Changing a nanobody against a tail fiber assembly protein

The target is a tail fiber assembly protein: MGETDYIFSAFLNGFLPLAWKEEKEATGSWPDDAIEISYEDYLKFTTDAPKGKILGSVDGRPAWVDIPPPTHEELIASAEATRLRLKANADAEIGWRQDAVDAGIATDEETAILAEWKKYRVLLMRVDTAKPVWPTLPTA

The starting nanobody, numbered sequentially along its chain: DVQLVESGGGLVQPGGSLRLSCAASESISYYYLMAWYRQGPGEQRELVAVITRDGITLYADSVKGRFTISRDNAKNMVYLLMSNLRPEDTAVYYCNRNAASPWGQGTQVTVSS

Here is the predicted structure of the unmutated complex.
């Protein structure tokens, strides 16, 4: 075998080390559709995909296929992750400005923008992640 | 190009546990197969675990029963829960979409007795 140390499985849509074959066959976990691939194809499909493409399969062999659009659930989850990140930033911006106010050393500007950050955080938590419209970040 | 950032590594005693995280810059739901690899000093990078979008998992024999790979497609996260760690698990751990270049920085796991 001078080809590669990997096989392709269309079922798994990916490559497994050939070295795993003996053990995985003994436990029934080796894909039935495993094929040996040329070194040329292995290199081609383990580099970055062409723009707009992702690894898929045609007739059991590796191929570049179009990236499917995200589902509605995936878009919601992405928006929820964004909201979490923005909230963490807002918490940090509020936290130190509140400390400055509490310590009696806040500038007038720090006090004013603290109120804007608090309003921003409230609006942020109200965003509908199914149809997100993000509030504008406070101007420093 | 997708960016993958590994975290959660550290120094741990034998028998300990760690949870590695992998944050992706774009939706990993496009990538049917996601994986963890590791590379010890002077060694080749080796496949440790794979998980399909449907939740099918496969493990290297050396970690089977001790490591658990999982993915959260909605959060674009892949995880590796490592338990009962051994000194031979010491390596830089990498997350990847089936061994595709480029690789991230990785996260160092050190198990010292």
């Amino acid at each position: 075998m001078g080809e590669t140390d990997y096989i392709f499985s269309a079922f798994l849509n990916g490559f497994l080390p050939l070295a795993w074959k003996e053990e995985k066959e003994a436990t029934g976990s080796w894909p039935d559709d495993a094929i040996e691939i040329s070194y040329e194809d292995y290199l081609k499909f383990t580099t970055d995909a062409p723009k707009g493409k992702i690894l898929g399969s045609v007739d059991g062999r590796p191929a570049w296929v179009d990236i499917p659009p995200p589902t509605h659930e995936e878009l919601i989850a992405s928006a929820e992750a964004t909201r979490l990140r923005l909230k963490a930033n807002a918490d940090a911006e509020i936290g130190w400005r509140q400390d400055a106010v509490d310590a009696g050393i806040a500038t007038d500007e720090e006090t004013a923008i603290l109120a804007e950050w608090k309003k921003y955080r409230v609006l942020l938590m109200r965003v509908d992640t199914a149809k997100p419209v993000w509030p504008t970040l406070p101007t420093a | 190009d997708v960016q993958l950032v590994e975290s959660g590594g550290g120094l741990v005693q034998p028998g300990g546990s760690l949870r590695l995280s992998c944050a992706a810059s774009e939706s990993i739901s496009y990538y049917y197969l996601m994986a963890w690899y590791r590379q010890g000093p002077g060694e080749q990078r080796e496949l440790v675990a794979v998980i399909t979008r449907d939740g099918i998992t496969l493990y290297a024999d050396s970690v089977k029963g001790r490591f658990t790979i999982s993915r959260d497609n909605a959060k674009n996260m892949v995880y590796l829960l490592m338990s009962n760690l051994r000194p031979e698990d010491t390596a830089v751990y990498y997350c990847n979409r089936n061994a595709a270049s480029p690789w991230g920085q990785g996260t160092q796991v050190t198990v010292s007795s």

All structures and outcomes here are computed predictions, untested by experiment.

How does binding shift, if at all, with Y30L and N98L? The nanobody's Y30, in CDR1, rests on target I67, and its N98, in CDR3, on target F15. Predicted binding shifts downward, so the starting design remains the parent sequence. The mutant cannot be placed reliably on the target, leaving the cause open.

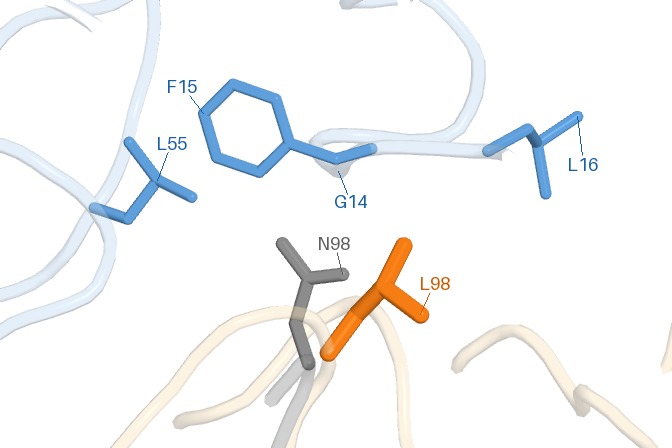
N98L overlaid on the earlier pose near target G14, F15 and L55, with the old side chain gray, the new one orange and target residues blue. Throughout, dashed lines are the polar contacts of just the one model drawn; the description keeps to bonds found in a majority of the models.

Does a mutant with Y32I and L58V hold on more tightly? Y32 in CDR1 lies against target L12 and N13, and L58 in CDR2 against target L16. Seemingly not; its modelled grip loosens, and neither change is kept. No dependable pose emerges, though the smaller side chains may leave gaps.

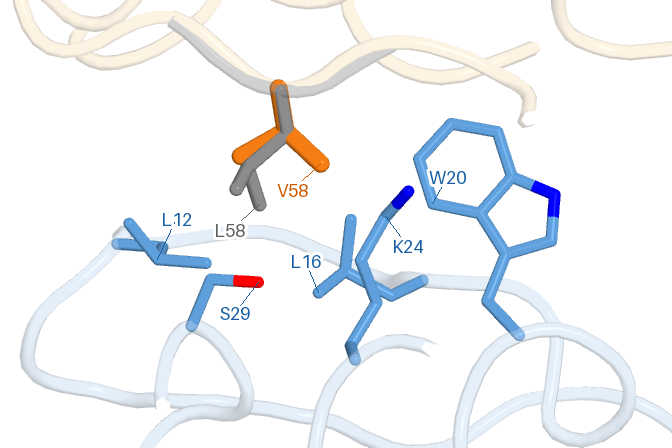
L58V overlaid on the earlier pose near target L16, W20 and K24.

Are Y30R and Y32N expected to increase affinity? These CDR1 tyrosines touch target I67 and the target's L12 and N13, respectively. Yes, an increase is expected, and this becomes the parent sequence. R30 hydrogen bonds to the backbone of target P68 and forms a salt bridge with target E74, while N32 bonds to the backbone of target F11. Together, these polar contacts may outweigh a lost salt bridge between nanobody R97 and target D48.

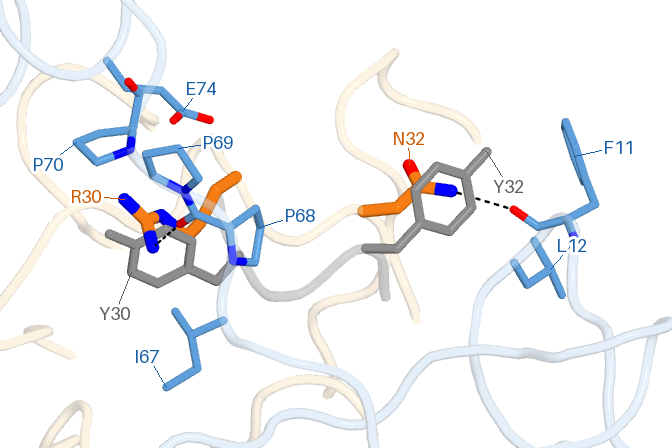
Y30R and Y32N with target F11, L12, P68 and E74.

Is binding enhanced by Y31S and R97F? Y31 sits against target I54, which R97 in CDR3 only grazes. No, predicted binding is greatly diminished, and the parent sequence stands. There is no trustworthy pose to show which change is responsible.

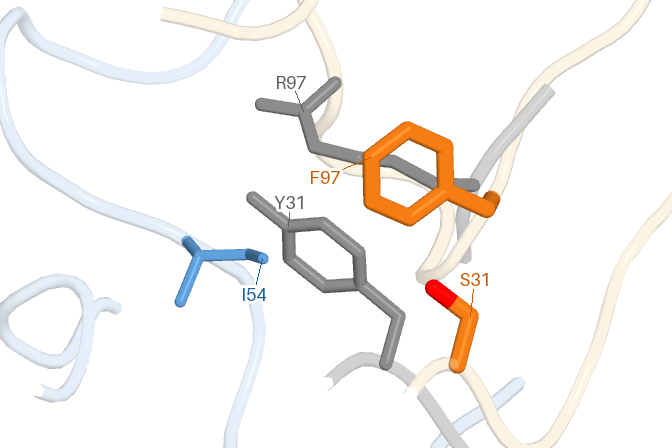
Y31S and R97F beside target I54.

Which way, if any, does binding move with R30Y and S101G? R30 engages target P68 and E74, and S101 in CDR3 leans on target D48. It moves downward in the prediction, so both are dropped. The restored tyrosine lies on target I54 and I67 without arginine's polar bonds, and G101 merely brushes target T46 and D48. Either loss could explain the decline.

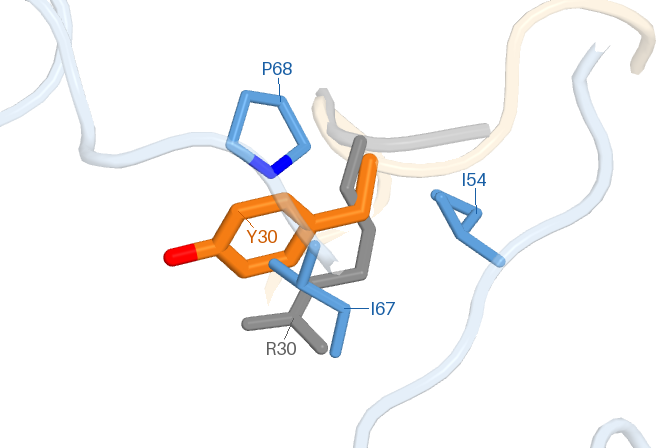
R30Y near target I54, I67 and P68, with the earlier binder overlaid on the new pose.

Do S29Y and N98Y give a tighter hold? Nanobody S29, in CDR1, hydrogen bonds to target E74, and N98 now touches target L55. Seemingly not; the predicted hold is far looser, and the mutant is set aside. Its placement is uncertain, but the tyrosine rings may be too large for these sites.

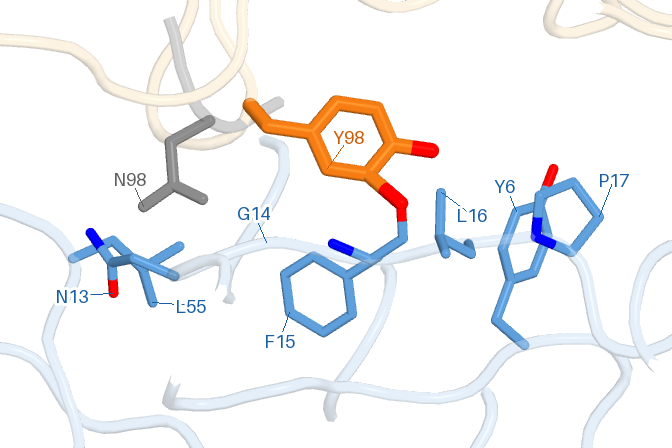
N98Y among target Y6, G14, F15 and L55.

Should N98V and S101P raise affinity? These CDR3 positions contact target L55 and D48, respectively. No; a large decrease is expected, and the parent sequence stays. With no credible pose, one can only suggest that valine gives up useful polarity or that proline, which is rigid and lacks a backbone NH, disturbs the loop.

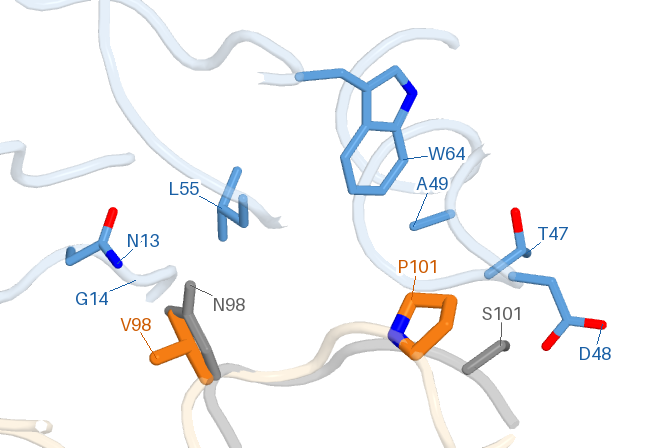
N98V and S101P with target N13, G14, D48 and L55.

Is binding enhanced by N98S and S101G? The same residues, against target L55 and D48, both get smaller. No, it is predicted to be sharply diminished, and the pair is discarded. The mutant finds no convincing position on the target. Trimming both side chains might leave CDR3 too flexible or too loosely packed.

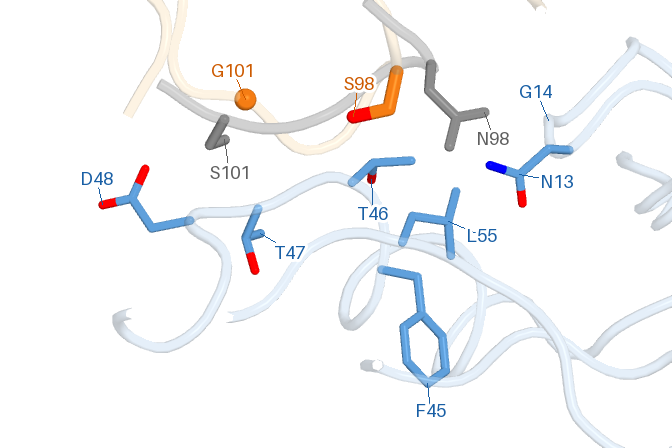
N98S and S101G overlaid on the earlier pose near target G14, T46, D48 and L55.

How does binding respond to T52S and D54S? In CDR2, T52 skims target L12, and D54 has no lasting contact with the target. Computed binding shifts upward, giving a new parent sequence. The serines touch no more than their predecessors did, so local contacts do not explain the gain. Elsewhere, nanobody N32 settles on target L12, and R30 meets target I54 while losing its salt bridge to target E74, which suggests that bridge is dispensable.

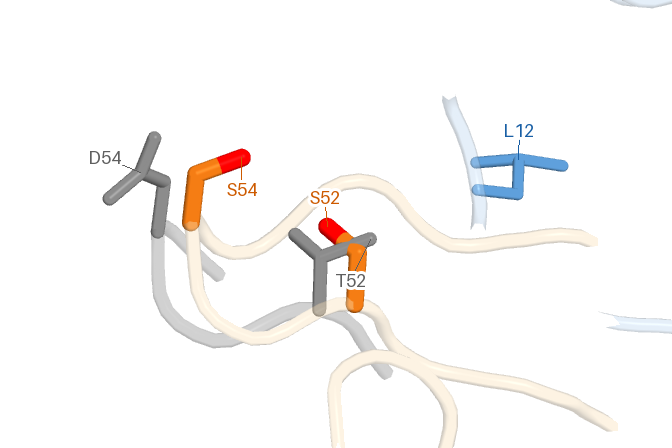
T52S and D54S near target L12.

Does the nanobody grip more tightly with T57A and N98S? T57 in CDR2 makes no consistent target contact, while N98 now fits against target G14 and F15 and hydrogen bonds to the F15 backbone. Seemingly not; the modelled grip loosens greatly, and the parent sequence is retained. A57 stays out of contact, S98 scarcely reaches target F15, and nanobody S101 loses its backbone bond to target T46. In this setting, serine may be too short to anchor CDR3.

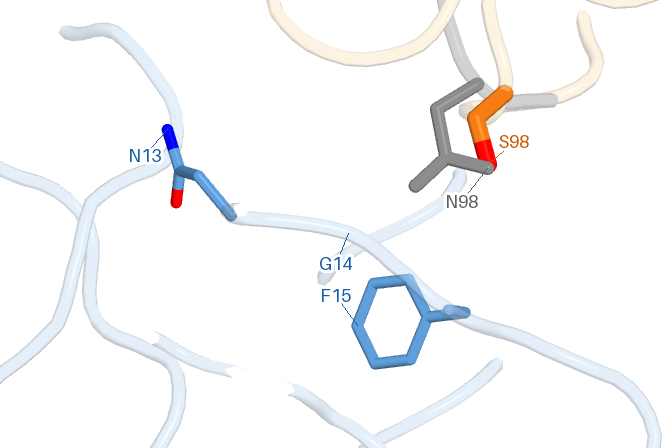
N98S beside target N13, G14 and F15.

Are Y31G and N98S expected to increase affinity? Y31 rests on target I54, and N98 holds target G14 and F15 as before. Yes, an increase is expected, and both enter the parent sequence. The pose shifts: the G31 backbone bonds to target N13, and S98 touches target F15 and bonds to its backbone. Nanobody R30 moves from target I54 to I67 and P68, and N32 leaves target L12. Removing the ring plausibly lets the nanobody settle where serine can reach, though neither change is tested alone.

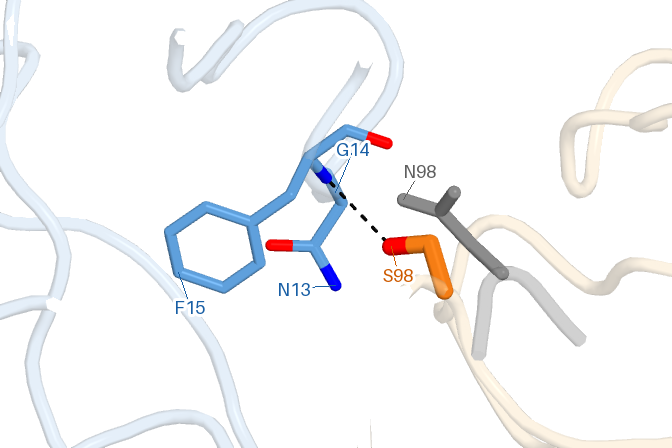
N98S, here paired with Y31G, beside target N13, G14 and F15.

Do N32G and I56E enhance binding? N32 hydrogen bonds to target N13 and touches target I54, while I56 in CDR2 covers target F11 and L12. No, computed binding is much diminished, and neither is carried forward. G32 falls out of contact, E56 keeps only target F11, and nanobody R53, N73 and A74 lose contacts with target P69, E74 and A77. Removing an amide and putting a charge on a hydrophobic patch could both contribute.

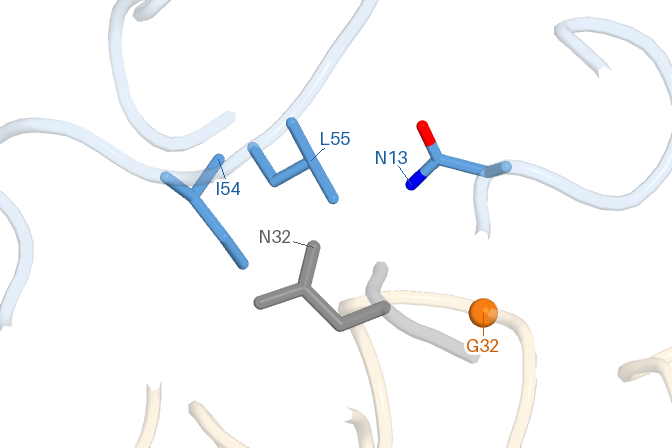
N32G with target N13, I54 and L55.

What shift, if any, comes with I28F and R30Y? I28 in CDR1 lightly touches target I54, while R30 runs along target I67, P68 and P70 and bonds to the P68 backbone. Predicted binding shifts steeply downward, leaving the parent sequence in place. F28 finds no steady partner, and Y30 lies on target I54 and P68 without the hydrogen bond. Nanobody N32 and R53 lose contacts too. As with the earlier R30Y mutant, tyrosine seems a poor substitute for arginine's long, flexible hydrogen bond donor, although F28 may share the blame.

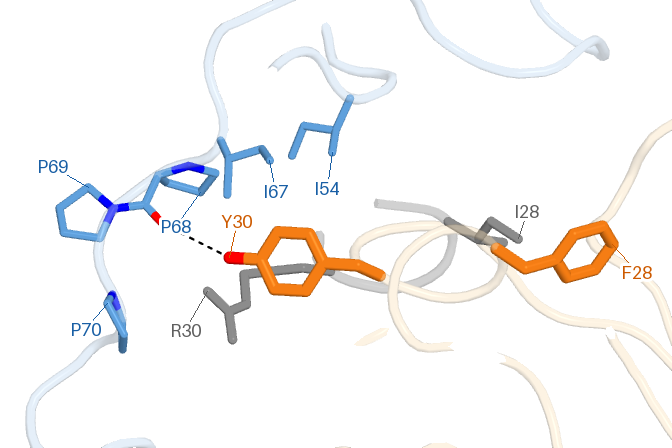
R30Y and I28F near target I54, I67, P68 and P70.

Does a mutant with E26F and S98W hold the target more firmly? Nanobody E26, in CDR1, grazes target I54 and I67, and S98 bonds to the backbone of target F15. Seemingly not; its predicted grip is far weaker, and it is not kept. No reliable pose is available, but tryptophan probably crowds a site so close to the target's backbone.

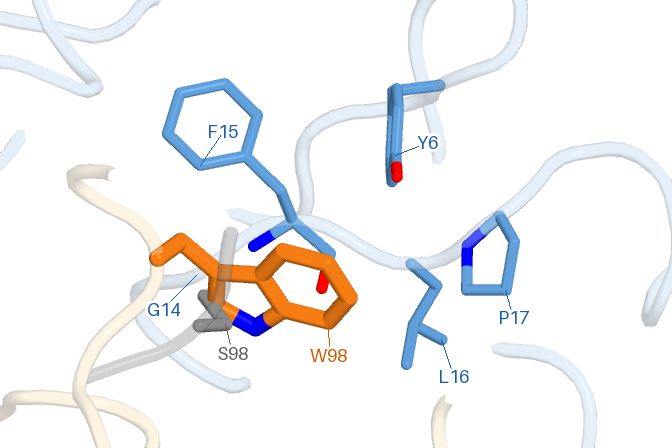
S98W overlaid on the earlier pose near target Y6, G14, F15 and P17.

Is higher affinity expected from R97H and A100L? In CDR3, R97 hydrogen bonds to the backbone of target F45 and T47, and A100 sits on target T46. No; a large decrease is expected, so the parent sequence is unchanged. H97 only just reaches target T46, and L100 lies on target Y42 and L43. Nanobody R30 gains a bond to the backbone of target P69, but N32, L33 and R53 lose contacts. Histidine is likely too short to replace arginine, and leucine may displace the loop.

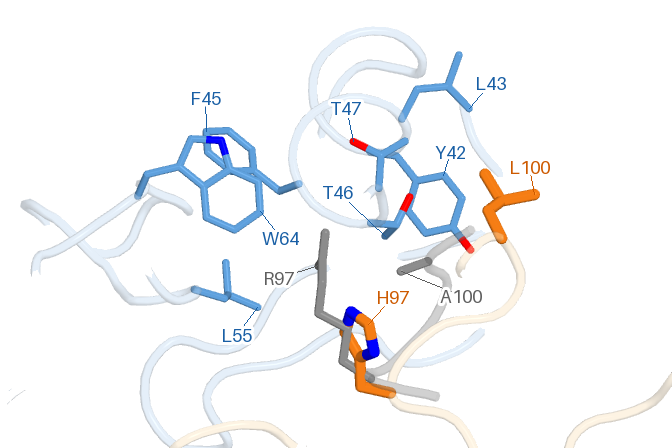
R97H and A100L with target Y42, L43, F45, T46 and T47.

The best design overall carries Y30R, Y31G, Y32N, T52S, D54S and N98S. It is predicted to bind far better than the starting nanobody, with moderate confidence in the modelled interface.

Its sequence is: DVQLVESGGGLVQPGGSLRLSCAASESISRGNLMAWYRQGPGEQRELVAVISRSGITLYADSVKGRFTISRDNAKNMVYLLMSNLRPEDTAVYYCNRSAASPWGQGTQVTVSS

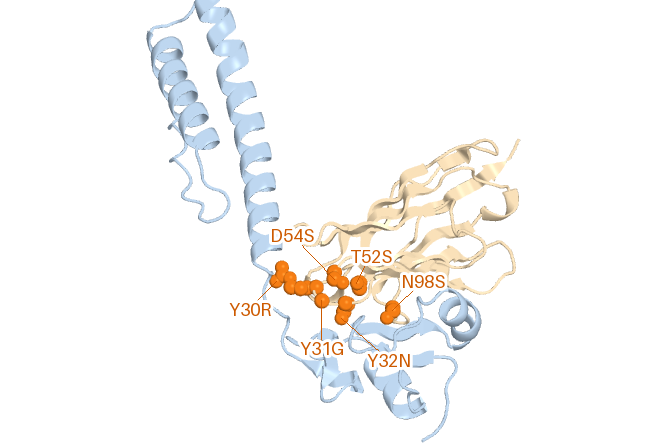
The final complex, with the target pale blue, the nanobody pale orange and side chains that differ from the start as orange spheres.

Against this target, the predictions favor a binder that hydrogen bonds to exposed backbone. Long arginines suit nanobody positions 30 and 97, reaching target P68 and the target's F45 and T47, respectively. Position 98 suits a small polar residue against target F15: asparagine, or serine, which comes out ahead only alongside G31. That glycine and a compact, polar N32 engage target N13. The serines at 52 and 54 are favored as a pair, for no clear structural reason.

The modelled interface also rests on hydrophobic contacts, with nanobody L33, L47, V50, I56 and L58 covering the target's F11, L12, L16, P17 and W20. Nanobody R53 and K64 add salt bridges to target E74 and E23, though neither is varied here.

Because changes come in pairs, the warnings about single nanobody positions are inferences. The predictions favor keeping S101 and avoiding bulky or hydrophobic residues at 98, rings in place of R30 or R97, and glycine at 32 combined with a negative charge at 56.